Side-chain swaps in a nanobody against a SnoaL-like protein

The target was a SnoaL-like domain-containing protein from Actinomycetes.

Target sequence: MDERGARAIVEEMLRRQQAGDDTFLDELVAVDMVNHAAGPQGRSGLAWILRTIDHDLGPVTLGQHHLIGNGDTVAQHLTLHGTHRESTMPLLADVPPSGRPTSWTFIHIWRVADEIIVEHWACRDDMGLLEQVRG

Starting nanobody, numbered sequentially: QVQLVETGGGLVQAGGSLRLSCAASGNISRLKSMGWFRQAPGKQRELVAAISYVGITFYADSVKGRFTISRDNTKGSVYLQMNSLKPEDTAVYYCAAATNAYLTLDTDYWGRGTQVTVSS

Folding the sequences together gives this model.
């Protein structure tokens, strides 16, 4: 019981993401997850965001820097490494594909209830990404 | 200016199939995604399916496995194959298009809608 904190769920999601194991969506994310960040809603919305990022910037690798929990809420500080191959996400829609390597740093905040991710926030270094791909 | 025209709606028995088509015309070079919303009487308009110009798809959970979206890359047309239809699929279906990967209710371009009615 007490070994299953909110941090453990977010760490398991990262492990599956890094392994290319998409089962984390069905098993760890609520169907009706509320997304307070830019992008579509729910489990299906999160999946759509992740597929779009992978297509625009993939293949991606994730480097986690900090994982900080307080009760049911987890702050996850990580960098997504990739290559700017396409420009379909809103941030890049008006930027031609540059082919440049990218490092895009986020702080995600996840809320976990009953071992399921139910809410999401993000703060993204969008200007850093744009500077890298515009040159 | 972009115009979207839907075809293929109608009346069908539960368990049947319909295929919706949407043709985009005008200045379509900036469109990055197209798809379908639906609105049943007394309900909010909801996203059903979307496809980006690079082929990434989205499906609402209520239609996953039964509906298939596809796109003709050369024509700016999108199609929705609807199989195993249920009475709860009854709605007006609207084609939509956006200048980025995501379709939302704030999307710039909408068709006039086509009625789909599924009788039990």
């Amino acid at each position: 019981m007490d070994e299953r904190g909110a941090r453990a769920i977010v760490e398991e999601m990262l492990r599956r993401q890094q392994a290319g194991d998409d089962t984390f969506l069905d098993e760890l994310v609520a169907v009706d997850m509320v997304n307070h960040a830019a992008g579509p809603q729910g489990r299906s919305g999160l999946a759509w965001i992740l597929r779009t990022i992978d297509h625009d910037l993939g293949p991606v690798t994730l480097g986690q820097h900090h994982l900080i929990g307080n009760g049911d809420t987890v702050a996850q500080h990580l960098t997504l490494h990739g290559t700017h191959r396409e420009s379909t996400m809103p941030l890049l829609a008006d930027v031609p594909p540059s082919g440049r390597p990218t490092s895009w740093t986020f702080i995600h905040i996840w809320r976990v209830a009953d071992e399921i991710i139910v809410e999401h926030w993000a703060c993204r270094d969008d200007m850093g990404l744009l500077e890298q791909v515009r040159g | 200016q972009v115009q979207l025209v839907e075809t293929g709606g109608g009346l069908v028995q539960a368990g049947g199939s319909l295929r919706l088509s949407c043709a985009a015309s005008g200045n379509i070079s900036r469109l990055k995604s197209m798809g379908w919303f639906r609105q049943a009487p007394g309900k909010q308009r909801e996203l059903v399916a979307a496809i980006s110009y690079v082929g990434i798809t989205f499906y609402a959970d209520s239609v996953k496995g039964r509906f298939t979206i596809s796109r003709d890359n050369t024509k700016g047309s999108v199609y929705l194959q609807m199989n195993s239809l249920k009475p709860e699929d009854t709605a007006v279906y609207y084609c939509a298009a956006a200048t980025n990967a995501y379709l939302t209710l704030d999307t710039d371009y909408w068709g006039r809608g086509t009625q789909v009615t599924v009788s039990s």

All structures and binding effects here are computed estimates, and none was measured.

Following F58Y+N100T in round 1, the complex showed improved predicted binding. In the binder's CDR2, Tyr58 lay against target Ser44 and Trp48, as Phe58 had. In CDR3, Thr100 kept Asn100's contact with target Pro90 and added Ala93. Threonine's methyl may have suited that nonpolar patch, though neither swap was tested alone. This design became the incumbent, the best so far.

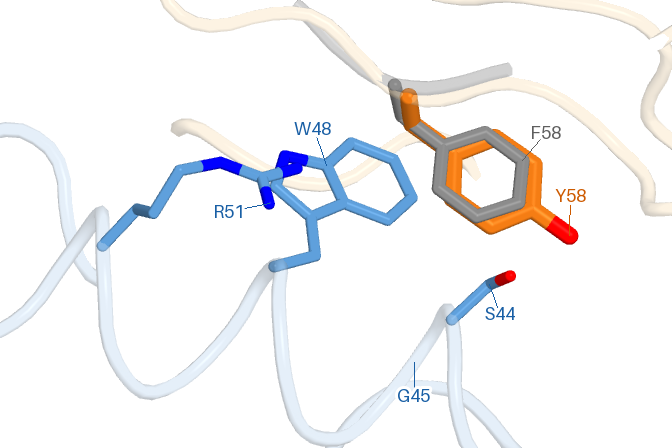
F58Y near target Ser44, Trp48 and Arg51, with the old side chain gray, the new one orange and target residues blue. Here and below, any dashes link polar atoms that lie close in one sampled model; the description keeps to bonds found in a majority of the models.

The V54L+I56S variant of round 2 was predicted to bind far more weakly than the incumbent. Binder Val54 had rested on target His55, and Ile56 on Arg51 and His55. The variant could not be placed reliably, so its contacts were unknown. A small, polar serine plausibly covered those side chains poorly, or leucine did not fit.

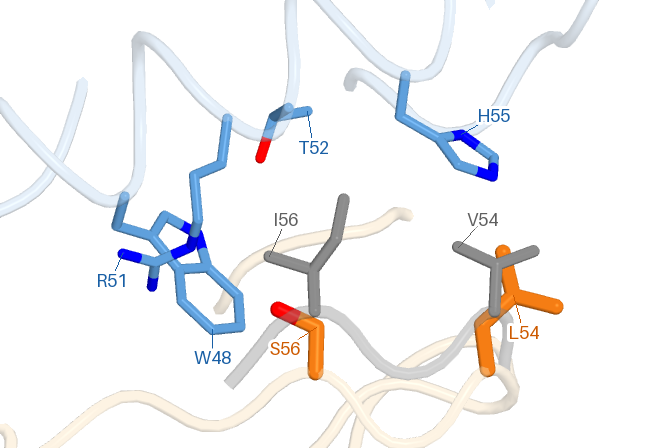
V54L+I56S near target Arg51 and His55.

Carrying T100Q+A101L in round 3, the modelled complex appeared far less stable. Binder Thr100 had touched target Pro90 and Ala93, while Ala101 sat against Thr88, their backbones hydrogen-bonded. No dependable binding mode emerged. Leucine may have been too bulky for such a close approach, but glutamine could also have contributed.

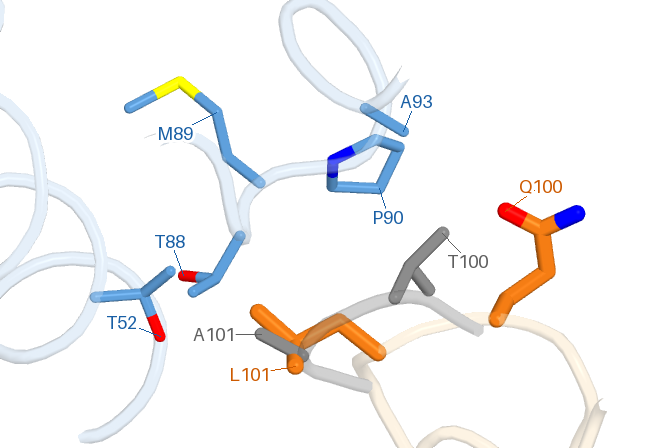
T100Q+A101L near target Thr88, Pro90 and Ala93.

Following Y58W+Y102F in round 4, predicted binding was impaired. Binder Phe102 kept Tyr102's contacts with target Pro40, Trp48, Ile49, Thr52 and Pro90. Trp58 stayed on target Ser44 and Trp48 and gained a hydrogen bond to Ser44, but the binder's framework residues Asp61 and Lys64 lost theirs to that serine. The larger ring may have disturbed this polar arrangement.

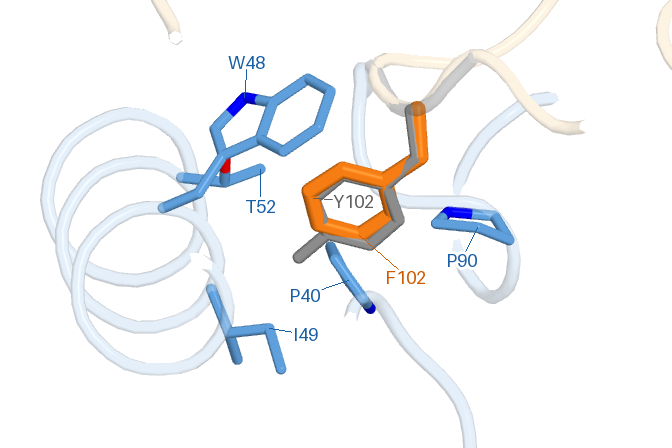
Y102F among target Pro40, Trp48, Ile49, Thr52 and Pro90.

Round 5's K32N+Y53L+Y58F variant was a far weaker binder in the prediction. In the incumbent, CDR1's Lys32 had only grazed target Ser87, Thr88 and Ala93. Binder Tyr53 had hydrogen-bonded to target Glu86 and leaned on Thr88, and Tyr58 had covered Ser44 and Trp48. With the variant's position uncertain, no single swap could be blamed.

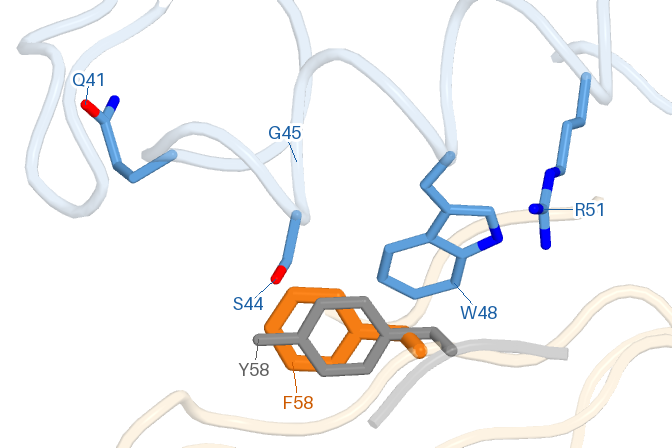
Y58F near target Ser44 and Trp48.

With Y53E+L103I in round 6, the computed complex looked far less stable. Binder Glu53 lost tyrosine's hydrogen bond to target Glu86 and only brushed Thr88. It also put a negative charge near Glu86, so repulsion was a plausible cause. Binder Ile103, like Leu103, made only glancing contact with target Trp48.

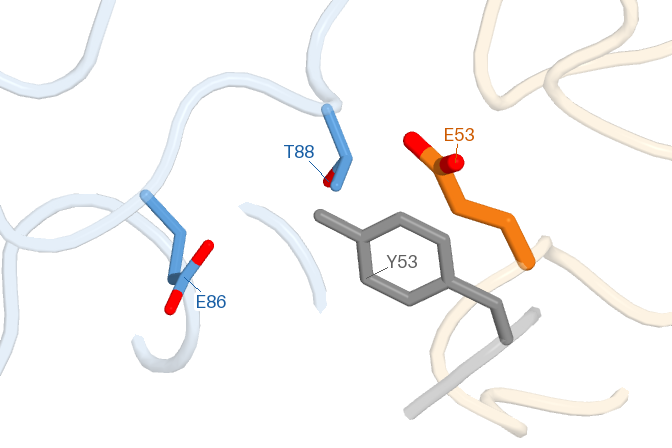
Y53E near target Glu86 and Thr88.

After T100H+L105E in round 7, predicted binding improved. Binder His100 stayed on target Pro90 but gave up Ala93, and neither Leu105 nor Glu105 had a lasting target contact. Elsewhere, binder Val54 gained contacts with target Glu86 and Thr88. The loops may have settled differently, though the swapped residues' own contacts did not explain the gain. Both swaps were carried forward.

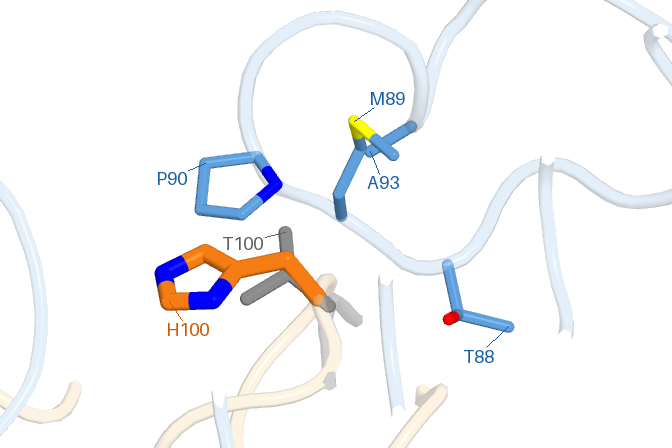
T100H near target Pro90 and Ala93.

The Y53S+Y102F variant of round 8 was predicted to be a stronger binder and became the incumbent. Binder Ser53 dropped the hydrogen bond to target Glu86 and scarcely reached Thr88, so that bond was evidently dispensable. Binder Phe102 met the same largely nonpolar pocket as tyrosine, which may have favored a ring without a hydroxyl. Its success here cast more suspicion on Trp58 in round 4, although the backgrounds differed.

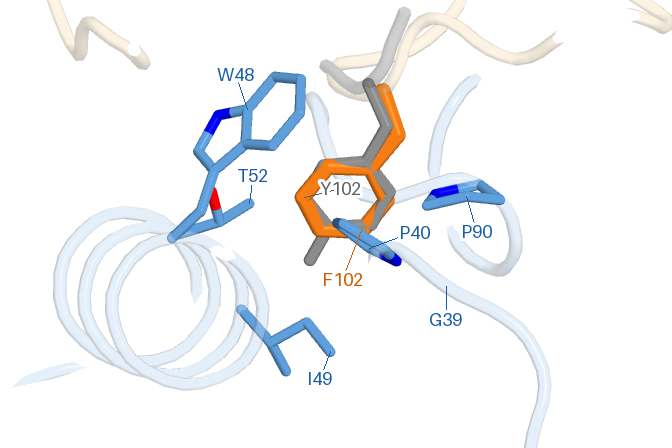
Y102F among target Pro40, Trp48, Ile49, Thr52 and Pro90.

Carrying T99R+F102K in round 9, the complex appeared far less stable in the model, with no trustworthy placement. Binder Thr99 had only skimmed target Ala93, whereas Phe102 had filled the pocket between Pro40, Trp48, Ile49, Thr52 and Pro90. Trading that ring for a charged lysine was the likelier problem, since burying a charge is costly.

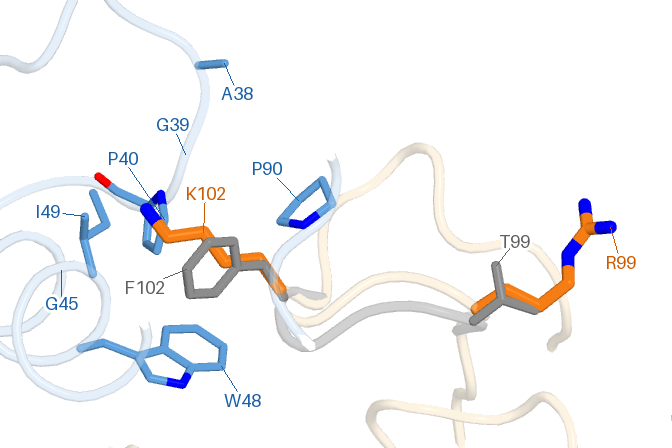
T99R+F102K laid onto the incumbent's pose, near target Pro40, Trp48, Ile49 and Pro90.

Following V54L+I56T in round 10, predicted binding fell sharply, and the binder's position was again unresolved. Its Val54 had nestled against target His55, Glu86 and Thr88, and Ile56 against Arg51 and His55. Threonine kept isoleucine's branching but was smaller and more polar. Since round 2 also included Leu54, crowding at 54 could not be separated from lost nonpolar surface at 56.

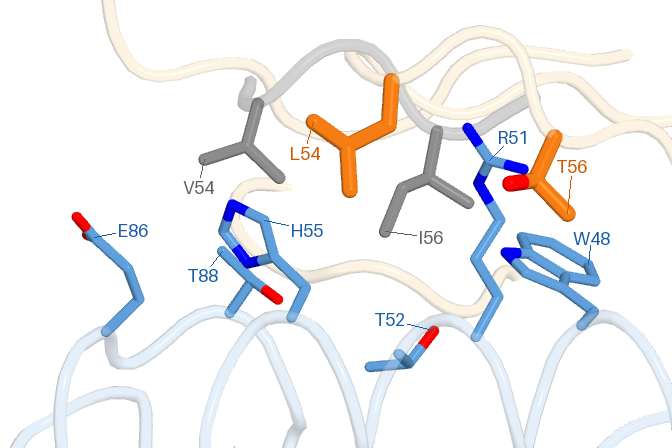
V54L+I56T near target Arg51, His55, Glu86 and Thr88.

Round 11's A50V+L103S variant was modelled as a far weaker binder, without a credible docked arrangement. Binder Ala50 had sat against target Trp48, which Leu103 touched lightly. Valine may have crowded the tryptophan, or serine may have removed nonpolar support for CDR3.

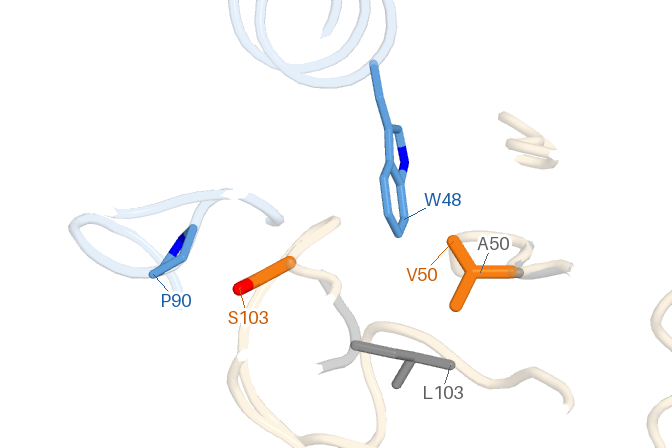
A50V+L103S laid onto the incumbent's pose, near target Trp48 and Pro90.

With S33G+T104S+D106G in round 12, the predicted complex appeared more stable. Binder positions 33 and 106 made no persistent target contact before or after, and Ser104 newly grazed target Pro40 and Trp48. The clearer change was at binder Glu105, which now lay against target Gly39 and Pro40 and hydrogen-bonded to the Gly39 backbone. Smaller, more flexible neighbors may have let it reach that loop. All three swaps were kept.

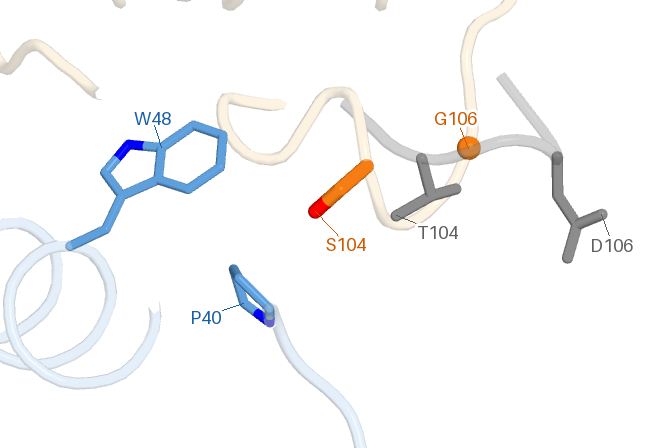
T104S+D106G near target Pro40 and Trp48.

Following H100F+F102Y in round 13, computed binding was greatly impaired. Binder Phe100 still touched target Pro90, and Tyr102 kept the same pocket contacts, but Glu105 lost its hydrogen bond to target Gly39. The restored hydroxyl or the more hydrophobic ring at 100 may have shifted CDR3.

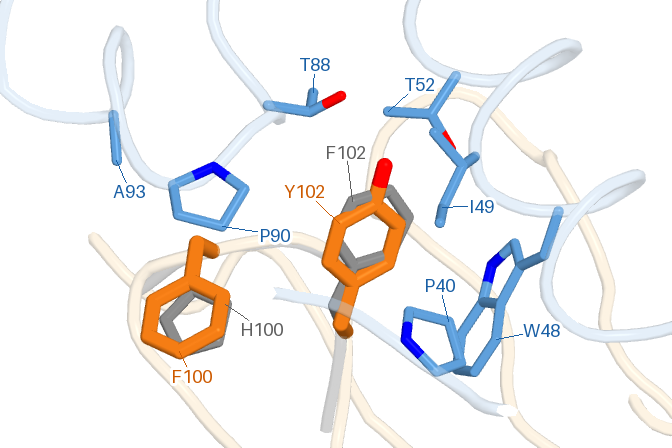
H100F+F102Y near target Pro40, Trp48 and Pro90.

The L103I+E105Y variant of round 14 was expected to bind far more weakly, and its placement was unreliable. Binder Leu103 had been at the edge of target Trp48, while Glu105 had engaged Gly39 and Pro40. Tyrosine may have been unable to reproduce glutamate's hydrogen bond. However, every variant that replaced Leu103 fared badly, so that leucine may have mattered for loop shape.

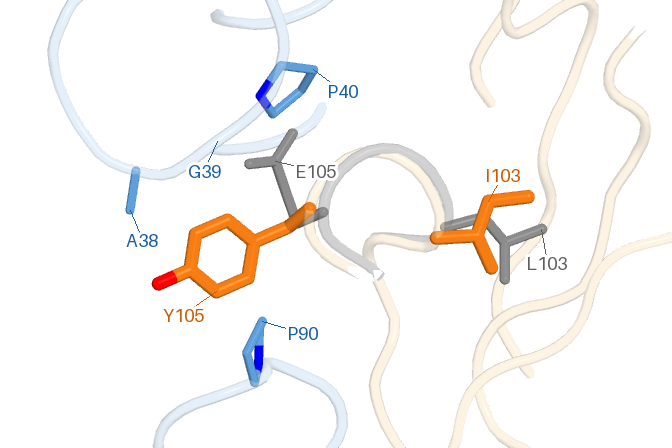
L103I+E105Y near target Gly39 and Pro40.

Carrying K32P+S104Y in round 15, the modelled complex appeared far less stable. Binder Pro32 stayed on target Thr88 but, lacking a hydrogen-bond donor, lost Lys32's bond to the Ser87 backbone. Binder Tyr104 pressed on target Gly39 and Pro40, where serine had made only light contact nearby. Meanwhile, binder Phe102 lost Pro40, and Val54 lost Glu86 and Thr88. The added bulk and the rigid proline may have displaced more useful contacts.

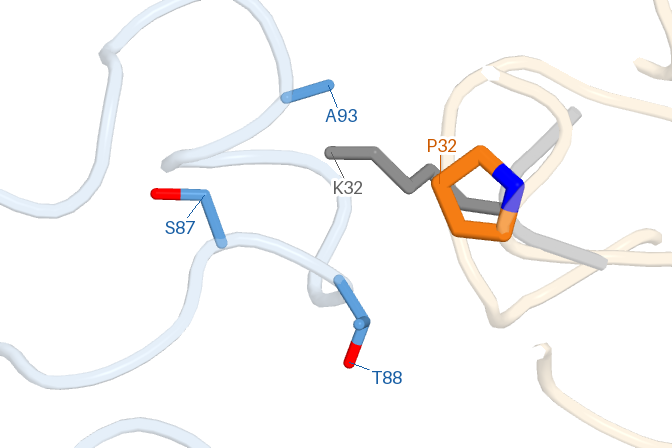
K32P near target Ser87, Thr88 and Ala93.

The best design overall came from round 12 and was predicted to bind far better than the start, with a confidently modelled interface. It carried S33G+Y53S+F58Y+N100H+Y102F+T104S+L105E+D106G.

Final sequence: QVQLVETGGGLVQAGGSLRLSCAASGNISRLKGMGWFRQAPGKQRELVAAISSVGITYYADSVKGRFTISRDNTKGSVYLQMNSLKPEDTAVYYCAAATHAFLSEGTDYWGRGTQVTVSS

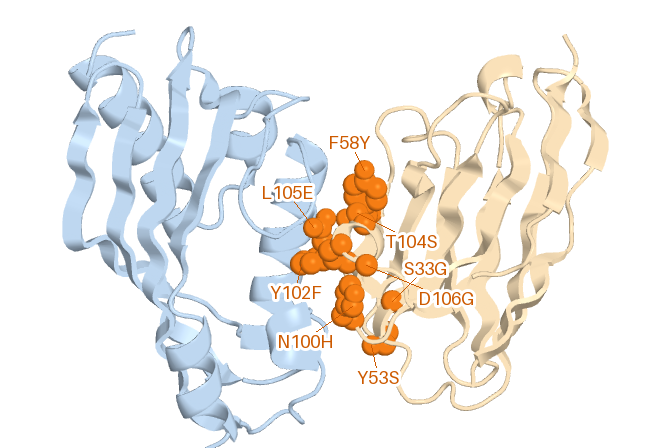
The whole final complex, with the target pale blue, the binder pale orange and side chains that differ from the start as orange spheres.

For this target, the predictions favored an aromatic ring at binder position 102, best as phenylalanine, in the pocket formed by target Pro40, Trp48, Ile49, Thr52 and Pro90. Binder Leu47, Ala50 and Tyr58 also surrounded Trp48, while the branched, nonpolar Val54 and Ile56 covered target His55 and its neighbors. Binder His100 rested on target Pro90, and the small Ala101 lay backbone to backbone with Thr88.

Around that core, the favored design had a salt bridge from binder Arg30 to target Asp94. Hydrogen bonds ran from binder Lys32 to target Ser87, Thr57 to Arg51, Asp61 and Lys64 to Ser44, and Glu105 to Gly39, with small residues flanking Glu105.

The predictions disfavored designs with lysine at binder position 102, glutamate at 53, small polar residues at 56, extra bulk at 50, 54, 58, 101 or 104, proline at 32, or a replacement for Leu103. Because every round combined swaps, each of these preferences remains an inference.